Q: How can a nanobody grip a surface where charged side chains lie among aromatic and aliphatic ones? This site belongs to a DUF6036 family nucleotidyltransferase from Prosthecobacter sp.

Target: MEISTLTHLLRSVRESAPDRKIIVFGSSSLFASFPDVDPELLGTAVTLDADFFIDPDDQTLREKLEANFGENHAFHNVTGHYGDFVDLRLSESFPEGWRERLVPVPGFDNVFALEPVDMAVTKVAATARSRLWRRLGKGGAERGMKDINTIVALLKGGRMCLDILKKRLDGMDYEPSLIVECSQVMREIEALV

Starting nanobody: EVQLVESGGGLVQPGGSLRLSCAASGSTISSFPNAWYRQAPGKGRELVAGIFTDGSPGYADSVKGRFTISRDNAKNTLYLQMNSLRPEDTAVYYCAFDEWFGRGSYFLTYWGQGTLVTVSS

Computed backbone of the complex, before any changes:
């Protein structure tokens, strides 16, 4: 997603949820930490959506935001991009201390983005979980390389430290099967760096 | 608020059978993968069986042919039929619901409280 389109979406969401902290947390969150990096270099230029929490959370407000800015609604039809307004419960899956590491979005009041290492941990875990399910049976969804390639690009570009990513991932309270699979994903990332 | 409540555990002799149930509320479990895990004394939780959104099952090698996972979508309930039980199947059994967000980009796992299965002679 281009910075100008993301900025337009953020402004519209800010205006529509004036009494909420807004948190961007998917791969689009990287723009706050690396505003001068071409999204194509991080593999984020092809991203159509931005993931949002509103805090405090409110299902009715999320539904209103979705109706205006979500997939197949007016903003998407005009711009080709959309927002996903996610239940704040998902943040229970984030690394401990993620709130204290939030990156302020320049030019916005009370708008923040997920710190890049925390975002990377969520992507490693999601990849690992998908692979666990796929090994159980053919119904498991195959996950593409987009998230791995973004992490590799951050590591190769010196924008993320591998030792910090490993340490943050090791701090997660995962069951052993997920730990083993996350280790496999990390070995794959290391081989590509 | 997603809640998962397991039932059906107990004491059974080797070769016996048990059927575990997991009643879910606060989310529609058929929209996402569901699983049974188990935790033997002194060990971590291990994945035993899963059921995908299309209803297809998957099993760990240690239970293939003995255990059957199923889901009743109308009752929002997950089942595990355990046959030919062995002492090594002794564990606390947990149901789990993997709720996926952002078109499969993120997940949050919900766990039940567990139900104890003891297989002893």
């Amino acid at each position: 997603m281009e910075i100008s389109t993301l900025t337009h979406l953020l402004r519209s969401v800010r205006e529509s949820a004036p009494d909420r902290k807004i948190i961007v947390f998917g791969s689009s969150s990287l723009f706050a930490s690396f505003p001068d990096v071409d999204p194509e270099l991080l593999g984020t230029a092809v991203t159509l959506d931005a993931d949002f929490f509103i805090d405090p959370d409110d299902q009715t407000l999320r539904e209103k935001l979705e109706a205006n800015f979500g997939e197949n609604h007016a903003f998407h039809n005009v711009t080709g991009h959309y927002g996903d307004f996610v239940d704040l419960r998902l943040s229970e899956s984030f690394p401990e201390g993620w709130r204290e590491r939030l990156v302020p979005v320049p030019g916005f009041d009370n708008v923040f983005a997920l710190e890049p290492v925390d975002m990377a941990v969520t992507k490693v875990a999601a990849t690992a979980r998908s692979r666990l399910w796929r090994r159980l049976g053919k119904g498991g969804a195959e996950r593409g390389m987009k998230d791995i390639n973004t992490i590799v690009a951050l590591l190769k570009g010196g924008r993320m430290c591998l030792d910090i990513l490993k340490k943050r991932l090791d701090g997660m309270d995962y069951e052993p099967s997920l730990i083993v699979e996350c280790s496999q994903v990390m070995r794959e990332i290391e081989a590509l760096v | 608020e997603v809640q998962l409540v397991e039932s059906g555990g107990g004491l059974v002799q080797p070769g016996g059978s048990l059927r575990l149930s997991c009643a879910a509320s606060g989310s529609t479990i058929s929209s996402f993968p569901n699983a049974w895990y188990r935790q033997a004394p002194g060990k971590g939780r291990e994945l035993v069986a899963g059921i995908f959104t299309d209803g297809s099952p998957g099993y760990a090698d240690s239970v293939k042919g003995r255990f059957t996972i199923s889901r009743d979508n109308a009752k929002n309930t997950l089942y595990l039929q355990m046959n030919s039980l062995r002492p090594e199947d002794t564990a606390v059994y947990y149901c789990a619901f993997d709720e996926w967000f952002g078109r499969g980009s993120y997940f949050l796992t919900y766990w039940g409280q567990g139900t104890l299965v003891t297989v002893s002679s």

A: It must cover greasy patches while giving buried polar groups partners. All structures and outcomes here are computed predictions, not assay measurements. Each mutant is made from, and compared with, the template, the best design so far. Numbering is sequential along each chain. Edited residues are the binder's; their contact partners are the target's.

Q: In CDR2, Phe52 rests against Trp133, Gly139 and Gly140; in CDR3, Trp100 meets Arg129. Would p.Phe52Tyr + p.Trp100Phe bind less well than the template?

A: Yes, it is predicted to bind less well. Tyr52 adds hydrogen bonds to the Trp133 and Lys138 backbones, and Phe100 still meets Arg129. The smaller ring at 100 may cost more than those bonds repay, but neither edit is isolated.

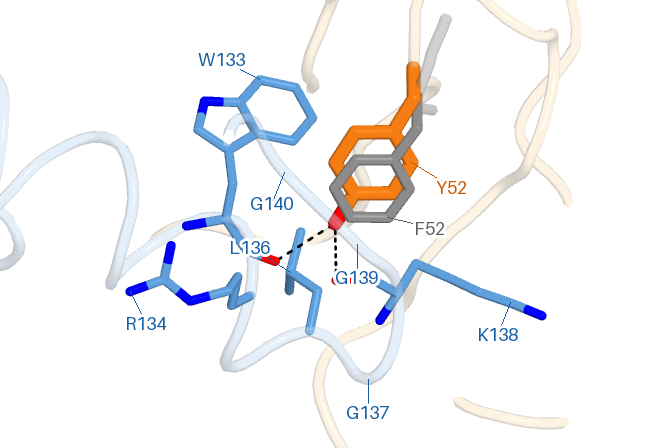
Edit p.Phe52Tyr near target Trp133 and Lys138, with the old side chain gray, the new orange and target residues blue. Throughout, dashed lines are the polar contacts of just the one model drawn; the text goes by what most predictions agree on, which may be fewer bonds.

Q: Asp98 in CDR3 forms a salt bridge with Arg129 and a hydrogen bond with Trp133. Does p.Asp98Asn enhance binding?

A: No, it greatly reduces predicted binding. No reliable pose emerges. Since asparagine is similar in size, the negative charge probably matters.

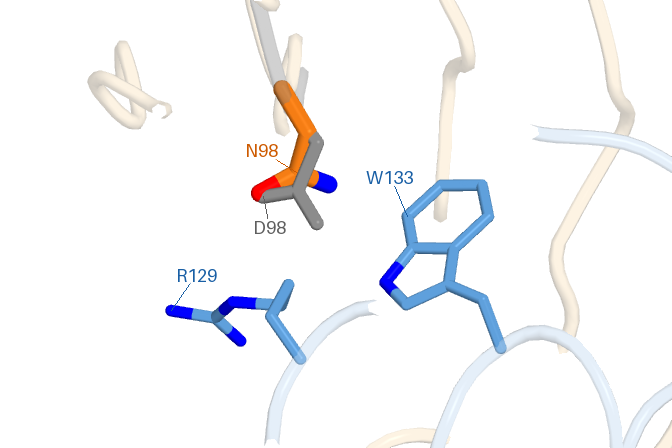
Edit p.Asp98Asn beside target Arg129 and Trp133.

Q: Ala35 in CDR1 touches Trp133, as Asp98 does. Evaluate the effect of p.Ala35Met + p.Asp98Tyr on affinity.

A: Predicted affinity decreases sharply. Met35 also reaches Leu136, and Tyr98 lies against Arg129 and Trp133, but packing apparently cannot replace aspartate's polar bonds.

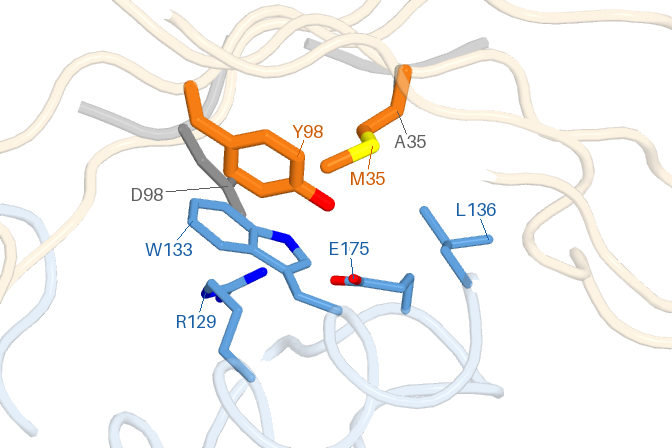
Edits p.Ala35Met + p.Asp98Tyr with target Arg129, Trp133 and Leu136.

Q: Pro33 in CDR1 contacts Trp133; Phe101 in CDR3 covers Val86, Asp87 and Leu90. Would p.Pro33Met + p.Phe101Leu bind less well?

A: No, it is predicted to bind better and becomes the template. Met33 keeps Trp133, Leu101 keeps Val86 and Leu90, and binder Tyr106 gains a hydrogen bond to the Gly26 backbone. Flexible methionine may fit the indole better, though either edit could be responsible.

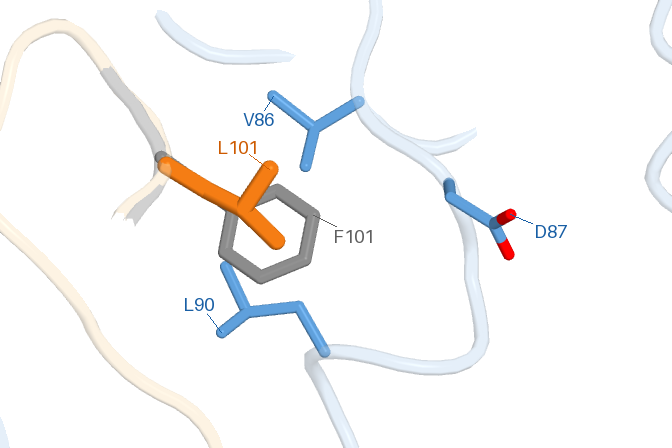
Edit p.Phe101Leu with target Val86, Asp87 and Leu90.

Q: Asp98 still holds Arg129 and Trp133. Does p.Asp98Tyr alone enhance binding?

A: No, modelled binding falls steeply, with no trustworthy placement. A bulky neutral ring seems a poor substitute for a compact carboxylate.

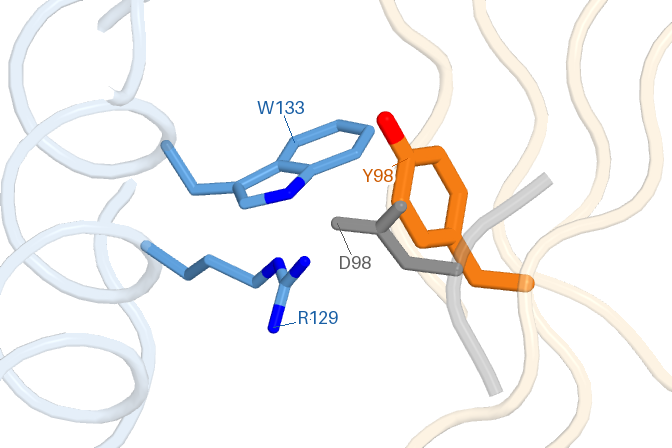
Edit p.Asp98Tyr beside target Arg129 and Trp133.

Q: Tyr59 in CDR2 shares a backbone-to-backbone hydrogen bond with Leu136. How does p.Tyr59Asp affect affinity?

A: There is no discernible effect on predicted affinity, so the template stays. Asp59 only grazes Arg135 and Leu136, suggesting this position contributes little.

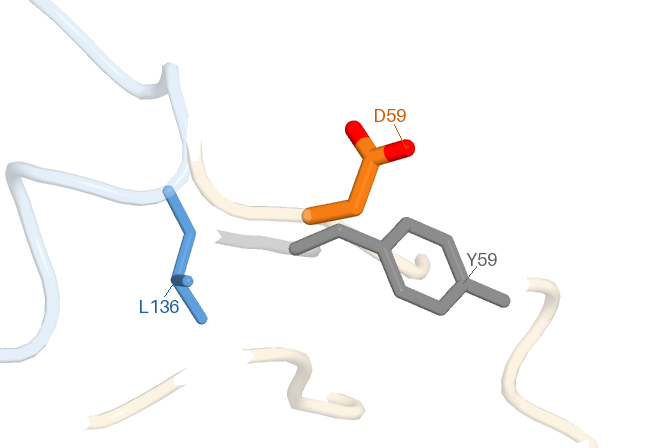
Edit p.Tyr59Asp near target Leu136.

Q: In CDR3, the Gly104 backbone hydrogen-bonds to Arg143, while Ser105 brushes Lys123, Ala126 and Arg143. Would p.Gly104Ser + p.Ser105Thr bind less well?

A: Yes, far less well by prediction. Both new residues make only faint contacts, the Arg143 bond disappears, and binder Leu108 leaves Glu92 and Ser93. The loop may need glycine's backbone freedom, although threonine could share the blame.

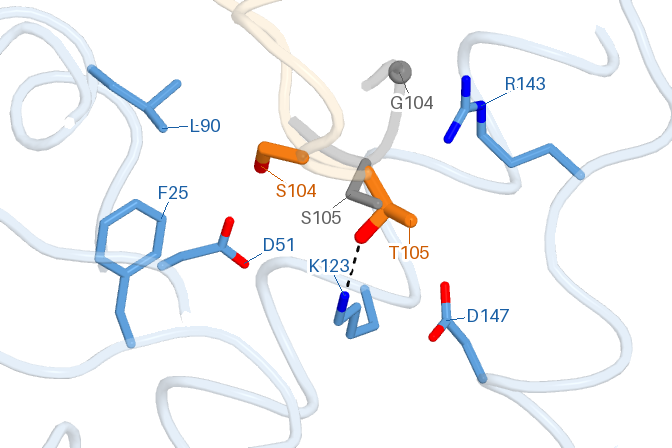
Edits p.Gly104Ser + p.Ser105Thr with target Asp51, Lys123 and Arg143.

Q: Asp54 in CDR2 pairs with Lys138, and Asp98 with Arg129. Does p.Asp54Ala + p.Asp98Asn enhance binding?

A: No, computed binding is much weaker, and the pose is uncertain. Both salt bridges lose their acid, but the edit at 98 is damaging alone, so the value of Asp54 remains unclear.

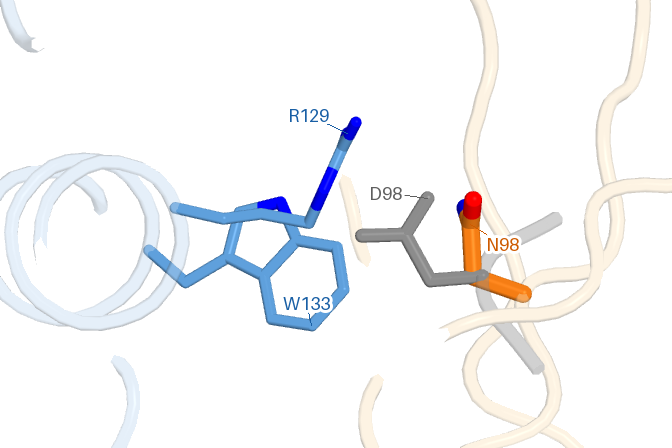
Edit p.Asp98Asn with target Arg129 and Trp133.

Q: Gly102 in CDR3 skims Asp51, and Gly104 bonds to Arg143. Evaluate the effect of p.Gly102Met + p.Gly104Asp on affinity.

A: Predicted affinity decreases. Met102 nestles against Phe25, Asp51, Val86 and Leu90, but binder Leu101 loses Val86, and Asp104 lacks the Arg143 bond. Crowding or reduced loop flexibility may outweigh the added packing.

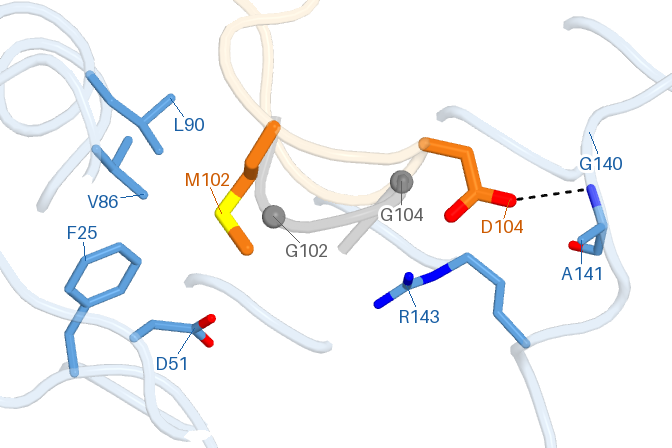
Edits p.Gly102Met + p.Gly104Asp with target Phe25, Asp51, Val86 and Arg143.

Q: Met33 touches Trp133; Leu108 in CDR3 sits against Arg89, Leu90, Glu92 and Ser93. Would p.Met33Trp + p.Leu108Trp bind less well?

A: Yes, weaker binding is expected. Trp33 adds Ser130 and Arg143, and Trp108 keeps leucine's partners. However, binder Tyr106 loses its Lys123 hydrogen bond and binder Phe107 loses Leu178, so the added bulk may displace CDR3.

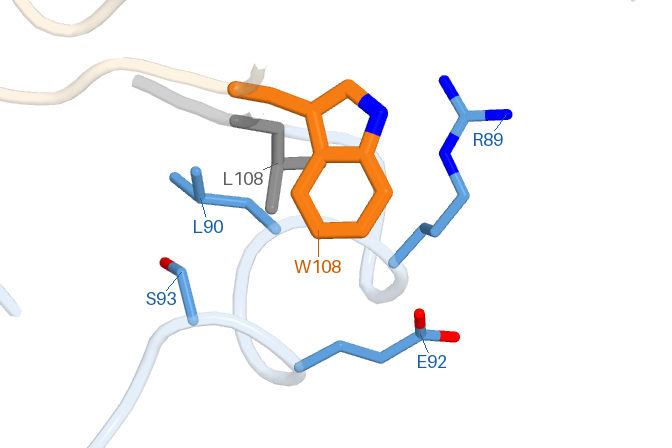
Edit p.Leu108Trp with target Arg89, Leu90, Glu92 and Ser93.

Q: Phe52 now contacts Trp133, Leu136 and Lys138; Leu101 contacts Val86 and Leu90. Does p.Phe52Tyr + p.Leu101Phe enhance binding?

A: Yes, it enhances predicted binding and becomes the template. The restored Phe101 covers the same pair, while Tyr52 both lies against Trp133 and hydrogen-bonds to its backbone. That bond plausibly helps, this time with binder Trp100 intact, but the credit cannot be divided.

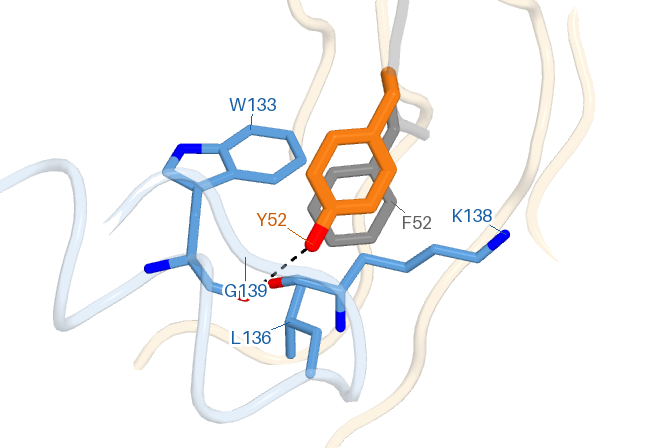
Edit p.Phe52Tyr with target Trp133, Leu136 and Lys138.

Q: Met33 leans on Trp133, and Ser105 lightly touches Lys123 and Ala126. What does p.Met33Gly + p.Ser105Thr do to affinity?

A: Computed affinity decreases. Gly33 hardly reaches Trp133 and Thr105 stays peripheral, so lost cover over the indole is a likely cause.

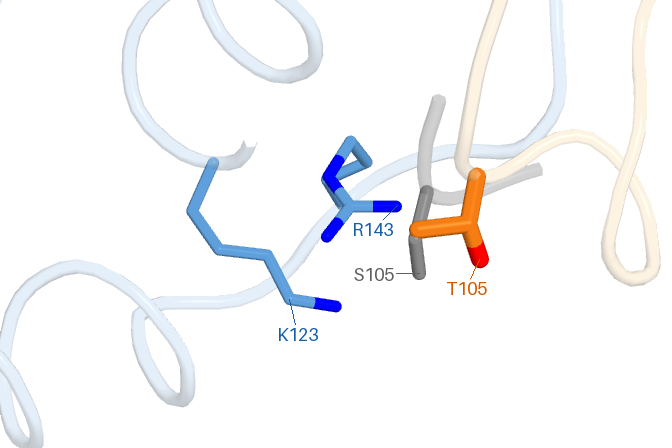
Edit p.Ser105Thr near target Lys123 and Arg143.

Q: Tyr52 holds Trp133 by packing and a hydrogen bond, and also contacts Lys138. Would p.Tyr52Asn bind less well?

A: Yes, in the prediction it does. Asn52 retains only a glancing contact with Trp133. A short amide apparently lacks the reach and surface of the ring.

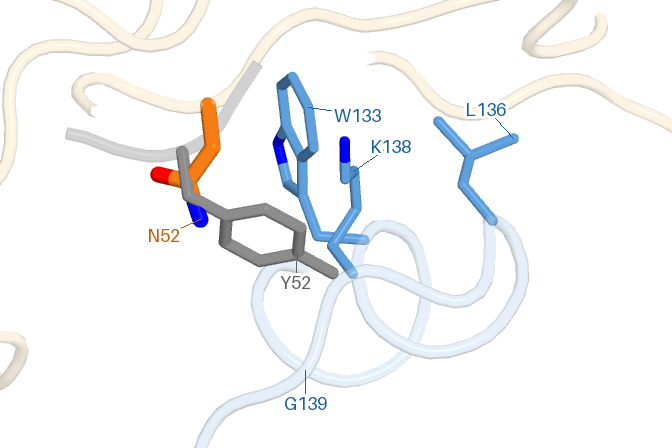
Edit p.Tyr52Asn near target Trp133 and Lys138.

Q: Gly102 now just brushes Asp84. Does p.Gly102Ser enhance binding?

A: Yes, it enhances modelled binding, and this mutant becomes the template. Ser102 hydrogen-bonds to Asp51 on a target strand. Its small hydroxyl probably satisfies the carboxylate without crowding the loop.

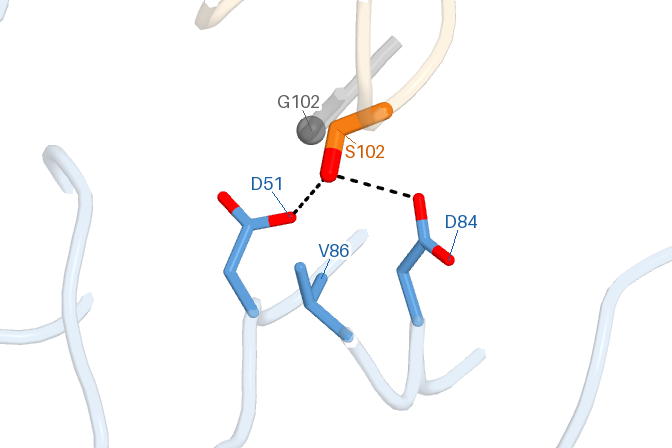
Edit p.Gly102Ser with target Asp51, Asp84 and Val86.

Q: Phe101 covers Val86 and Leu90; Phe107 in CDR3 fits against Ala125, Ala126, Arg129 and Leu178. Evaluate the effect of p.Phe101Lys + p.Phe107Leu on affinity.

A: Predicted affinity decreases greatly. Lys101 scarcely meets Asp84 and Val86. Leu107 gains a backbone hydrogen bond to Ser93 but keeps only Arg129 of the old partners, and binder Glu99 loses its Arg89 salt bridge. Uncovering both hydrophobic patches probably contributes.

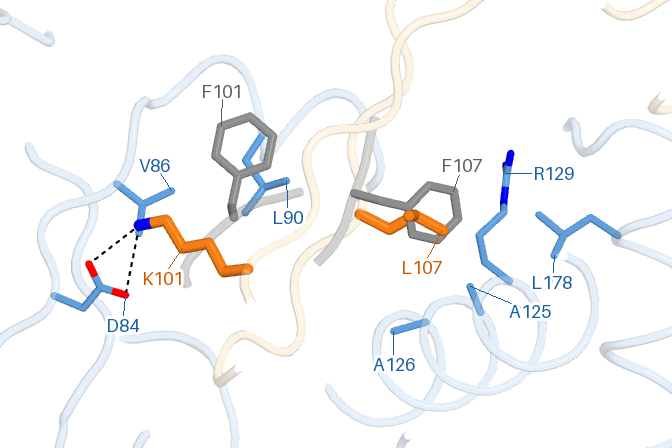
Edits p.Phe101Lys + p.Phe107Leu with target Val86, Leu90, Arg129 and Leu178.

Q: Tyr52 bonds to the Trp133 backbone, and Phe107 fills that helical patch around Ala125. Would p.Tyr52Met + p.Phe107Leu bind less well?

A: Yes, much weaker binding is predicted. Met52 touches Trp133 without the hydrogen bond, and Leu107 again gives up Ala125, Ala126 and Leu178. The repeat suggests leucine is too small there, though it never appears alone.

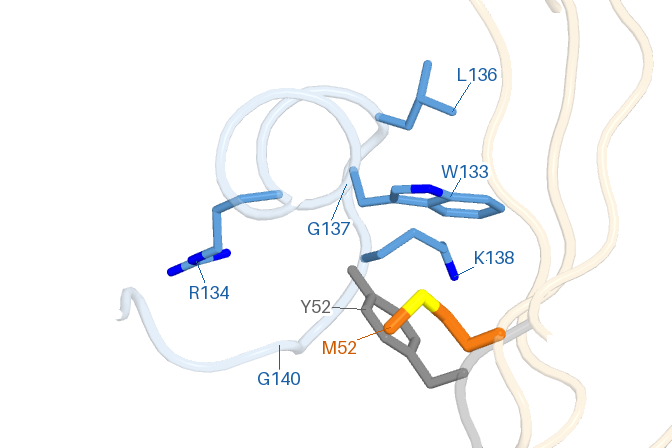
Edit p.Tyr52Met with target Trp133, Leu136 and Lys138.

Q: Asp98 bonds to Arg129 and Trp133, and Ser102 to Asp51. Does p.Asp98Glu + p.Ser102Tyr enhance binding?

A: No, it strongly reduces predicted binding. Glu98 preserves both polar bonds, Tyr102 trades the Asp51 bond for packing against Asp84, and binder Tyr106 loses packing with Lys123. Either larger side chain could be straining the loop.

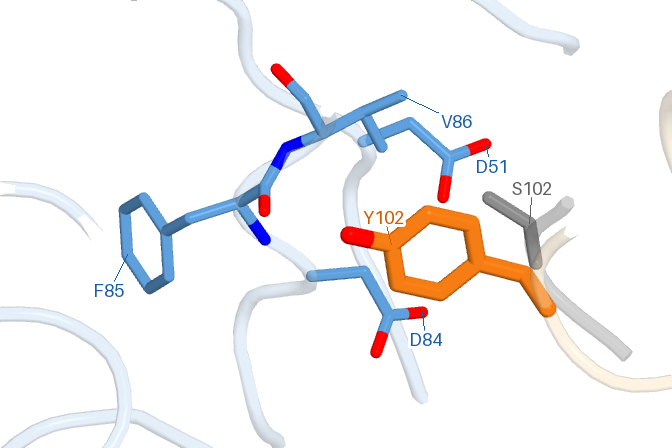
Edit p.Ser102Tyr with target Asp51, Asp84 and Val86.

Q: Which design comes out best?

A: The one carrying p.Pro33Met + p.Phe52Tyr + p.Gly102Ser. It is predicted to bind far better than the starting nanobody, with a confidently modelled interface.

Final nanobody: EVQLVESGGGLVQPGGSLRLSCAASGSTISSFMNAWYRQAPGKGRELVAGIYTDGSPGYADSVKGRFTISRDNAKNTLYLQMNSLRPEDTAVYYCAFDEWFSRGSYFLTYWGQGTLVTVSS

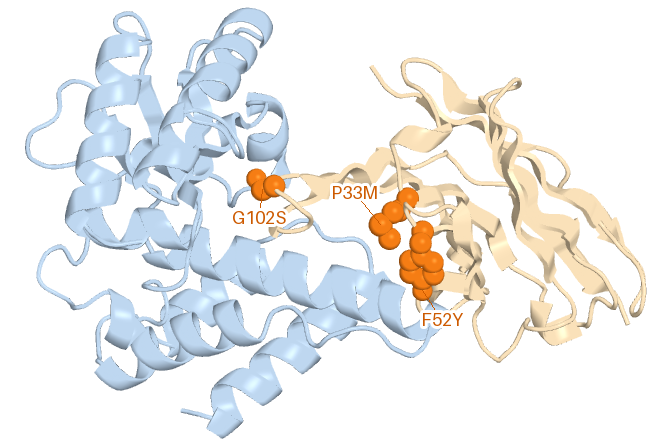
The final complex, target pale blue and binder pale orange, with side chains that differ from the start as orange spheres.

Q: What does this target want from a binder?

A: The predictions favor a short acid at binder position 98, engaging target Arg129 and Trp133, with Met33 and Tyr52 closing around that tryptophan. In CDR3 they favor hydrophobic Phe101 over Val86 and Leu90, a small hydroxyl at 102 for Asp51, glycine at 104, and Phe107 against the helices. Binder Tyr106 and the salt bridges from Glu99 to Arg89 and Arg103 to Glu71 also support the modelled interface, though no edit tests them.

The predictions argue against neutralizing 98 or shrinking 52 to a short amide. Less directly, because the edits come in pairs, they discourage glycine at 33, lysine at 101, leucine at 107, and extra bulk at 102, 104 or 108. A new contact appears most useful when the existing ones survive it.